# Reading the interface of a minibinder for an NlpC/P60 domain

The starting design is a helical minibinder of 81 residues that lays its first and fourth helices against an NlpC/P60 domain-containing protein from Bacteroidota. All structures and binding effects here are computed, and none has been measured.

Target sequence: MDCSGFTQQVARLVGIVLPRDASQQIEKGTEIGFLAEAKVSDLAFFDNEEGRITHTGVLLGNDKIIHSSGKVRIDRIDQQGIFNQELQKYTHRLRVLKNIVG

Starting binder sequence: SEDERLAFALLRHLYKKSKALRRSVERQLRRLARGDPEQERAVEELIRGLEKGEMPPMSAKLFQIVIKALFLVLFAVFGNQ

Predicted starting complex, target first:
Amino acid sequence: MDCSGFTQQVARLVGIVLPRDASQQIEKGTEIGFLAEAKVSDLAFFDNEEGRITHTGVLLGNDKIIHSSGKVRIDRIDQQGIFNQELQKYTHRLRVLKNIVG
Amino acid sequence: SEDERLAFALLRHLYKKSKALRRSVERQLRRLARGDPEQERAVEELIRGLEKGEMPPMSAKLFQIVIKALFLVLFAVFGNQ
Repeated sequence: MDCSGFTQQVARLVGIVLPRDASQQIEKGTEIGFLAEAKVSDLAFFDNEEGRITHTGVLLGNDKIIHSSGKVRIDRIDQQGIFNQELQKYTHRLRVLKNIVG
Repeated sequence: SEDERLAFALLRHLYKKSKALRRSVERQLRRLARGDPEQERAVEELIRGLEKGEMPPMSAKLFQIVIKALFLVLFAVFGNQ
């Protein structure tokens, strides 16, 4: 299952996706300023060069994130973003973190 | 593996957090396993393990169900805020 297919399946199954405007989505939940203060289950949102939110993932703890990029995968995350060990580079830039479970 | 343990711990955290989250976890796990008797049995064993804090053997298929359920549950919470 590729990443776009999984993401669309998630959206269809729950009837909940990012609002039509990604900027509306970042208004939900409690924003967290630093990754070091984020908790397991917090959501991470990533933007492109134009500042638009284009990617999301779930913090798993131990500096790891579950996300869908090519496939559902677990990668490392830090304050810059998601680091792909195989490519040895950052693939997604961290824009905002949200606590949603409290 | 470490990834499996972290995913199980997160799933259990959600499972124990509230009755609404427990029901959502169970629903998503069962939905994702539907139609595959082996995975249906594995999901029921997993749910018993969530209650007891005991991680069952985690096949590749079961692990995929777990991480998809985590996404579905957490995005449902996010959309309701």

On binder helix 1, Glu2 and Asp3 form salt bridges with target Lys64, while Leu6 and Leu10 meet target Leu60. Helix 4 sets a largely hydrophobic face, including Ile67, Phe71, Leu74, Phe75 and Phe78, against the target's strands and their surroundings. Each trial alters the working design, the best binder so far.

## Trial 1

Binder Lys68, on helix 4, rests against target Met1 and Phe6. What happens with threonine in place of Lys68?

Predicted affinity increases greatly, and this becomes the working design. Thr68 meets target Val10 and Val72, and binder Gln64 gains a hydrogen bond to the backbone of that same Val72. A short, uncharged side chain probably lets the helix settle better on this nonpolar patch.

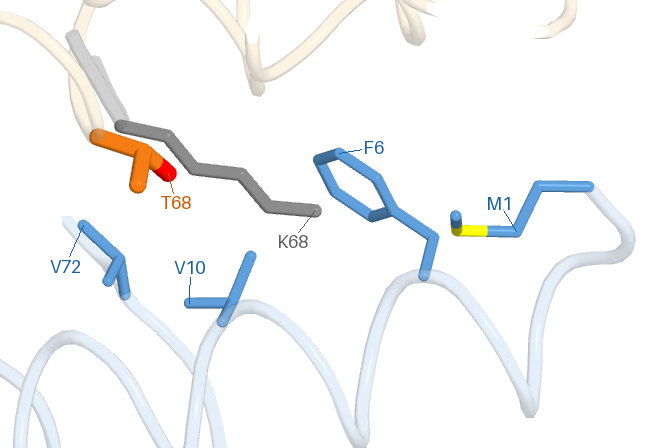
Threonine (new, orange) in place of Lys68 (old, gray), with target Met1, Phe6, Val10 and Val72 in blue. Only one of the repeated predictions is pictured each time, with dashes for its possible hydrogen bonds; the discussion ignores those that don't recur across predictions.

## Trial 2

On helix 1, Glu2 bonds with target Asn62 and Lys64, and Leu6 and Leu10 share target Leu60. How does the binder fare with tryptophan in place of Glu2, glycine in place of Leu6 and glutamine in place of Leu10?

It ranks far worse, and no reliable pose emerges. Losing a salt bridge and two hydrophobic side chains could explain this, as could glycine loosening the helix.

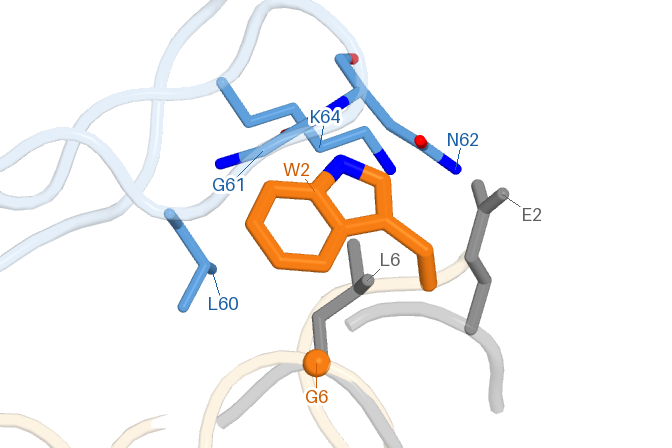
Tryptophan in place of Glu2 and glycine in place of Leu6, overlaid on the earlier pose near target Leu60, Asn62 and Lys64.

## Trial 3

Binder Gly35, in a loop, grazes target Met1, while Glu2 pairs with target Lys64 and Leu10 covers target Leu60. What follows from threonine in place of Glu2, asparagine in place of Leu10 and methionine in place of Gly35?

The variant scores far below the working design, and its placement is uncertain. Polar asparagine may suit the leucine's site poorly, though the three effects cannot be separated.

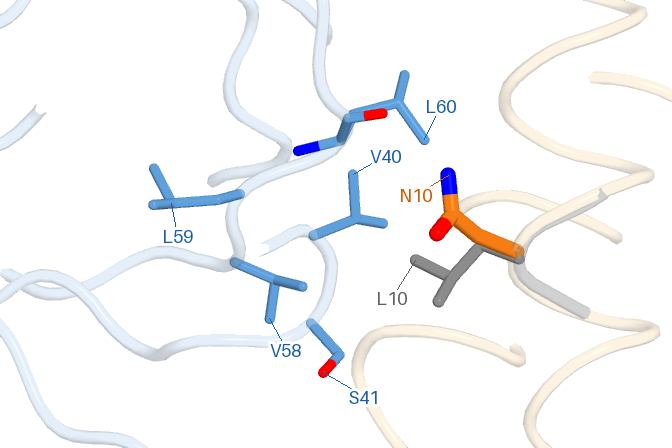
Asparagine in place of Leu10, overlaid on the earlier pose near target Val40, Ser41 and Leu60.

## Trial 4

Binder Leu10 nestles among target Val40, Ser41 and Leu60. What does tyrosine in place of Leu10 do alone?

Predicted affinity decreases sharply. Tyrosine still touches target Val40 and Leu60 and hydrogen bonds to Ser41, but the binder shifts and its Glu2 loses the salt bridge. In this design, fitting the larger ring seems to cost contacts elsewhere.

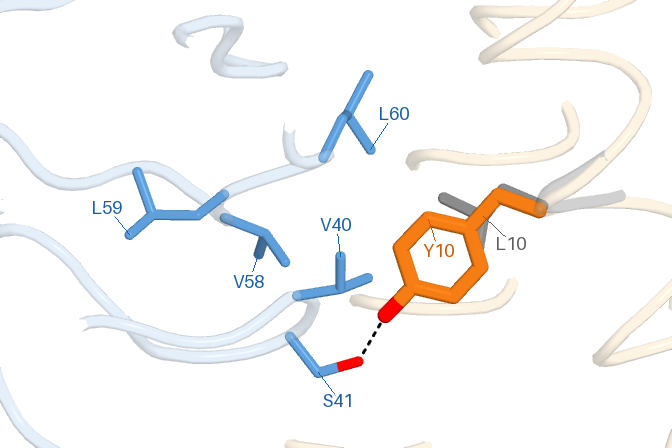
Tyrosine in place of Leu10 near target Val40, Ser41 and Leu60, with the old binder overlaid on the new pose.

## Trial 5

Gln64, on helix 4, touches target Phe6 and hydrogen bonds to the backbone of target Val72. Where does isoleucine in place of Gln64 rank?

It ranks far worse, with no dependable model of the complex. An isoleucine side chain cannot form that hydrogen bond, which suggests the bond helps position the helix.

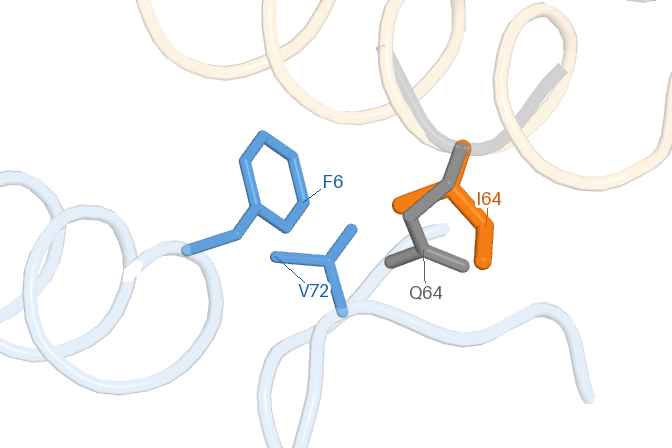
Isoleucine in place of Gln64, overlaid on the earlier pose near target Phe6 and Val72.

## Trial 6

Binder Lys17 touches target Val101, Arg31 on helix 2 touches target Leu13, and binder Phe75 spreads over target Val17, Leu43 and Thr56 through Val58. What comes of arginine in place of Lys17, glutamate in place of Arg31 and methionine in place of Phe75?

Together they score far below the working design. Arg17 and Glu31 find no lasting partner, Met75 only brushes target Gln25 and Val58, and the pose moves. The lost packing probably matters, but no single change can be blamed.

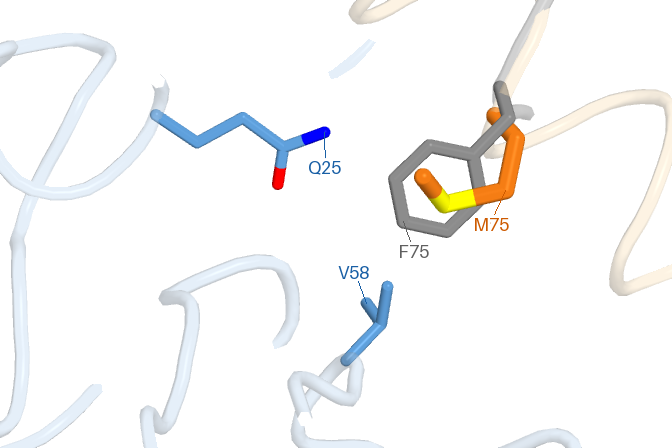
Methionine in place of Phe75 near target Gln25 and Val58, with the old binder overlaid on the new pose.

## Trial 7

Binder Leu10 and Phe75 cover target Leu60 and Leu43 respectively, while Ser18, in a binder loop, has no regular partner. What about alanine in place of Leu10, threonine in place of Ser18 and methionine in place of Phe75?

Predicted affinity decreases steeply. In a shifted pose, Ala10 hardly reaches target Leu60, and Met75 skims target Val17 and Val58. Thinner packing on both helices is a plausible cause.

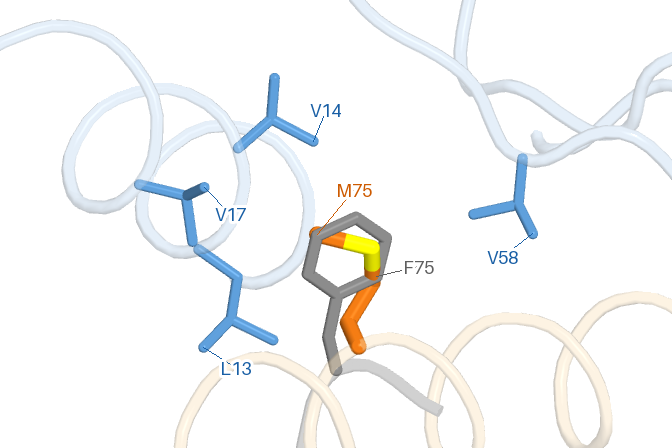
Methionine in place of Phe75 near target Val17 and Val58, with the old binder overlaid on the new pose.

## Trial 8

Binder Leu6 and Leu10 lean on target Leu60, and Val77 on helix 4 meets target Ile100. How do glutamine in place of Leu6, valine in place of Leu10 and tyrosine in place of Val77 perform?

The combination ranks far worse and cannot be placed with confidence. There are no contacts to explain it, though poorer hydrophobic cover for target Leu60 may contribute.

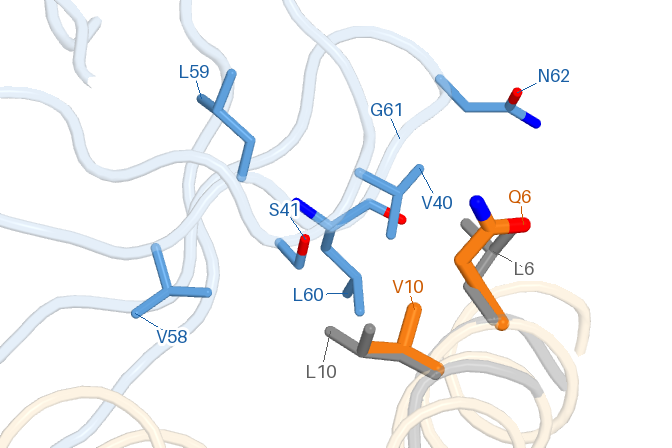
Valine in place of Leu10 and glutamine in place of Leu6, overlaid on the earlier pose near target Val40, Leu60 and Asn62.

## Trial 9

Binder Leu10, Leu14 and Phe63 contact target Leu60, Val101 and Ile74 respectively. What is the effect of phenylalanine in place of Leu10, valine in place of Leu14 and valine in place of Phe63?

This variant scores far below the working design and lacks a trustworthy pose. All three positions stay hydrophobic, so altered shape, or valine's weak preference for helices, may be responsible.

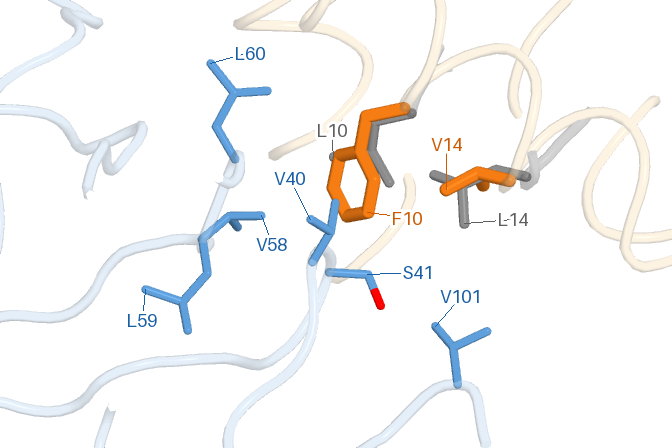
Phenylalanine in place of Leu10 and valine in place of Leu14, overlaid on the earlier pose near target Val40, Leu60 and Val101.

## Trial 10

Binder Leu6 lies against target Leu60 and Asn62. How does phenylalanine in place of Leu6 compare?

Predicted affinity decreases greatly, and the pose is unresolved. The rigid ring may be too bulky for the space that leucine occupies.

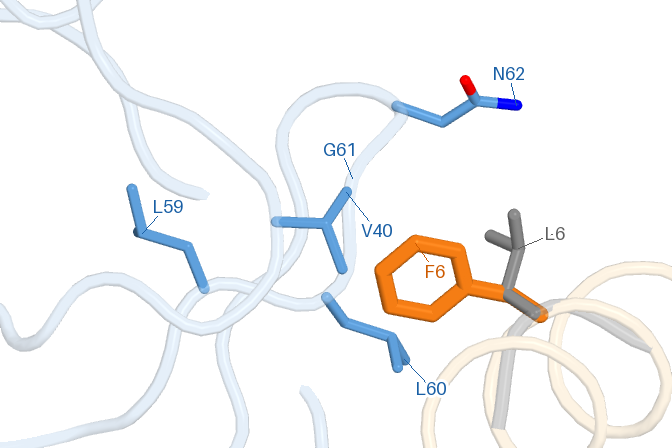
Phenylalanine in place of Leu6, overlaid on the earlier pose near target Leu60 and Asn62.

## Trial 11

Binder Phe71 touches target Val14, Val17, Ile66 and His67, while binder Phe75 and Leu10 cover target Leu43 and Leu60. What results from methionine in place of Leu10, leucine in place of Phe71 and leucine in place of Phe75?

The design ranks far worse. The binder moves, Met10 misses target Ser41, and Leu71 sits on target Ile66, His67 and Val72. Leu75 leaves the strands for target Val14 and Leu18, so the smaller side chains may fill this surface less well.

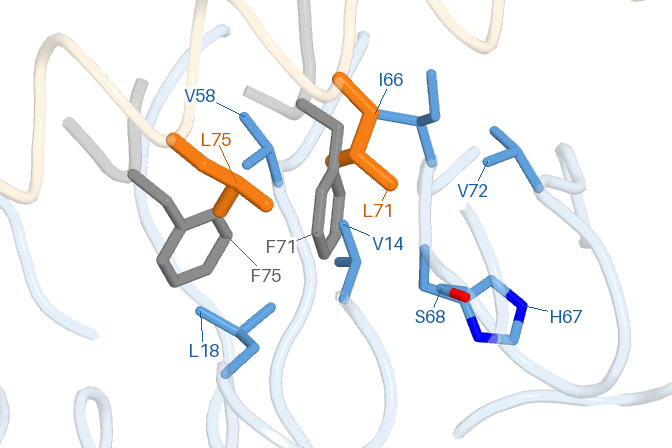
Leucine in place of both Phe71 and Phe75, with target Val14, Leu18, Ile66, His67 and Val72.

## Trial 12

Ile67, on helix 4, fits against target Ile66, Val72 and Ile74. What does threonine in place of Ile67 bring?

It scores below the working design. Thr67 makes only glancing contact with target Ile66 and Val72, and binder Gln64 loses its hydrogen bond. Threonine branches as isoleucine does, but is probably too small and polar for this cluster.

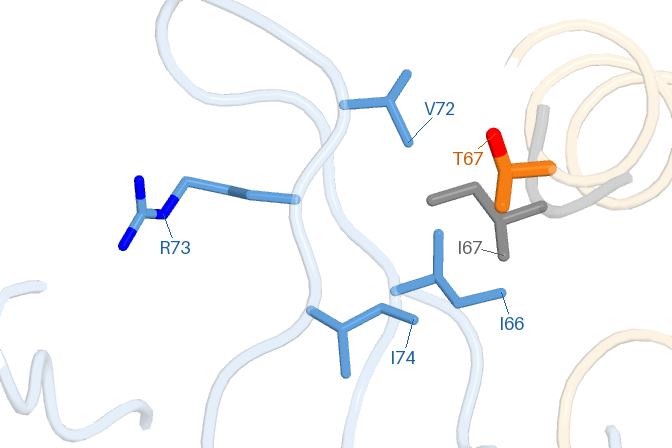
Threonine in place of Ile67, with target Ile66, Val72 and Ile74.

## Trial 13

On helix 4, Leu74 touches target Ser41, Val58 and Ile100, while Phe75 and Phe78 share target Leu43. Where do methionine in place of Leu74, methionine in place of Phe75 and leucine in place of Phe78 lead?

Predicted affinity increases, and all three enter the working design. Met74 reaches target Leu43, Val58, Ile100 and Val101, Met75 holds target Val17, Leu43 and Thr56, and Leu78 keeps the old ring's partners. Met75 packs more fully than in trials 6 and 7, suggesting that its fit depends on the accompanying changes.

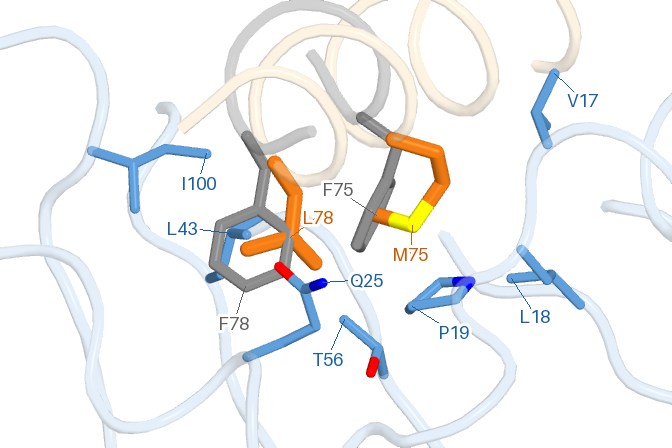
Leucine in place of Phe78 and methionine in place of Phe75, with target Val17, Gln25, Leu43, Thr56 and Ile100.

## Trial 14

Binder Leu6 and Leu10 still share target Leu60, and binder Ser18 has no steady contact. What happens with glutamate in place of Leu6, alanine in place of Leu10 and threonine in place of Ser18?

The variant ranks worse. Glu6 gains a hydrogen bond to target Asn62 and a salt bridge with target Lys64, but Ala10 scarcely reaches target Val40 and Leu60. The polar gains apparently fail to repay the lost packing.

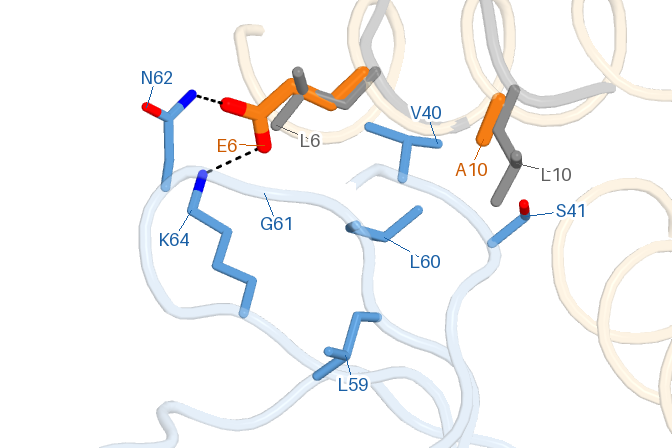
Glutamate in place of Leu6 and alanine in place of Leu10, with target Val40, Leu60, Asn62 and Lys64.

## Trial 15

Binder Leu10 meets target Val40, Ser41 and Leu60, binder Arg31 contacts target Gln9 and Leu13, and Gly79 on helix 4 grazes target Gln25. How do tyrosine in place of Leu10, glutamate in place of Arg31 and alanine in place of Gly79 fare?

They score above the working design and are carried forward. The pose shifts, Tyr10 lies on target Val58 and Leu60, and binder His13 hydrogen bonds to the backbone of target Gly102. Glu31 and Ala79 make no stable target contact, though alanine may steady the helix. The contrast with trial 4 suggests that tyrosine's fit depends on the rest of the binder.

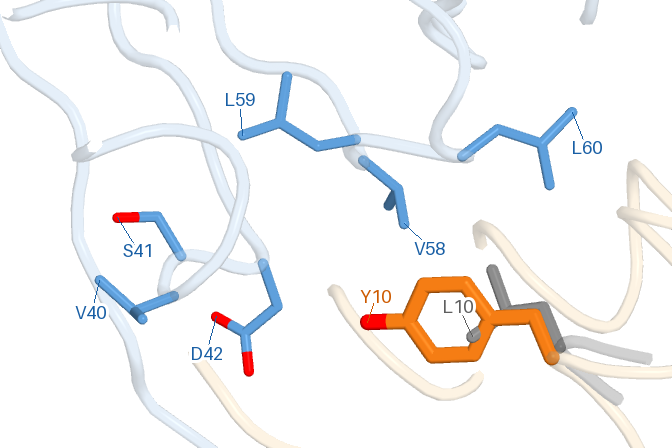
Tyrosine in place of Leu10, with target Val40, Ser41, Val58 and Leu60.

## Trial 16

Binder Glu2 and Asp3 pair with target Lys64, and binder Phe71 now covers target Ile66, His67, Ser68 and Val72. What follows from leucine in place of Glu2, serine in place of Asp3 and isoleucine in place of Phe71?

Predicted affinity decreases sharply, leaving no credible pose. Removing the salt bridges, the broad ring or both could account for it.

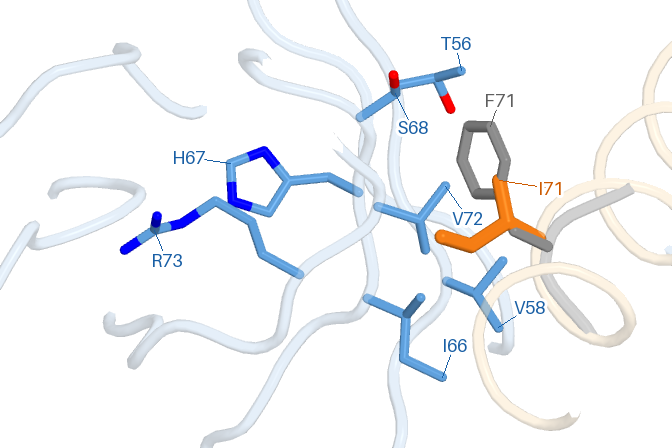
Isoleucine in place of Phe71, overlaid on the earlier pose near target Ile66, His67, Ser68 and Val72.

## Trial 17

Binder Leu78 rests on target Leu43 and Phe45, while binder Glu2 and Phe71 keep the partners just described. What about asparagine in place of Glu2, leucine in place of Phe71 and lysine in place of Leu78?

This ranks far worse, and the binder's position is uncertain. A charge facing a hydrophobic patch may be costly, as may losing a salt bridge and an aromatic ring.

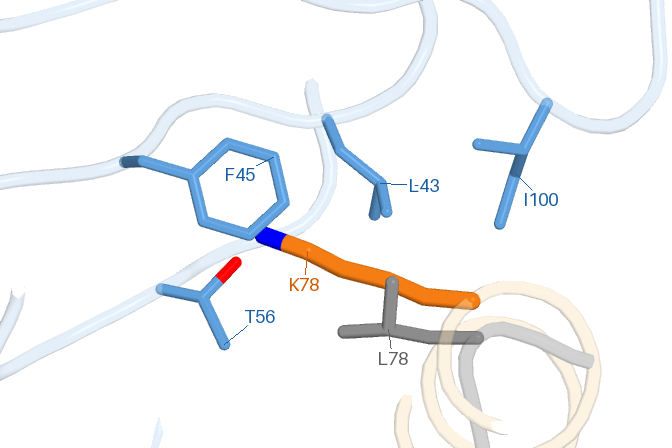
Lysine in place of Leu78, overlaid on the earlier pose near target Leu43 and Phe45.

## What the target wants

The best design is that of trial 15, which ranks far better than the start and has a confidently predicted interface. It carries Tyr10, Glu31, Thr68, Met74, Met75, Leu78 and Ala79.

Final binder sequence: SEDERLAFAYLRHLYKKSKALRRSVERQLRELARGDPEQERAVEELIRGLEKGEMPPMSAKLFQIVITALFLVMMAVLANQ

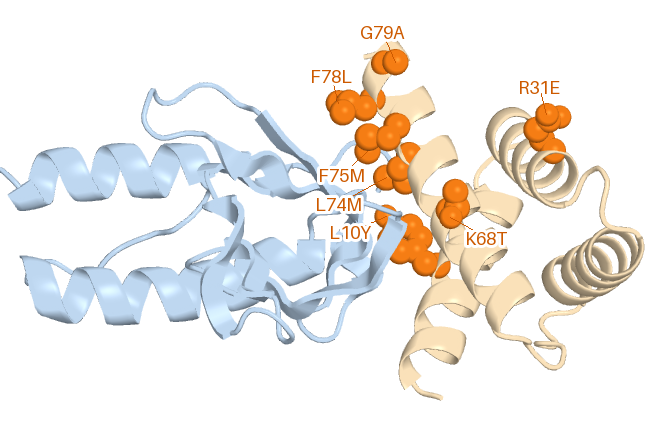
The final complex, with the target pale blue, the binder pale orange and the side chains that differ from the start as orange spheres.

On binder helix 4, the predictions favor compact threonine over lysine at 68, hydrophobic isoleucine at 67, and glutamine at 64 to bond with the backbone of target Val72. Each has support from a single change. They also favor Met74, Met75 and Leu78 as a nonpolar group around target Leu43. Keeping binder Phe71 looks prudent, although it is only ever replaced alongside other residues.

On helix 1, the predictions favor leucine at 6 and a substantial side chain at 10 to cover target Leu60, with tyrosine preferred only in the final combination. Acidic residues at 2 and 3 appear to suit target Lys64, on evidence from combined changes.

The predictions disfavor a ring at binder position 6, a small polar residue at 67 and loss of the hydrogen bond at 64. Less certainly, they also disfavor small or amide side chains at 10 and a positive charge at 78.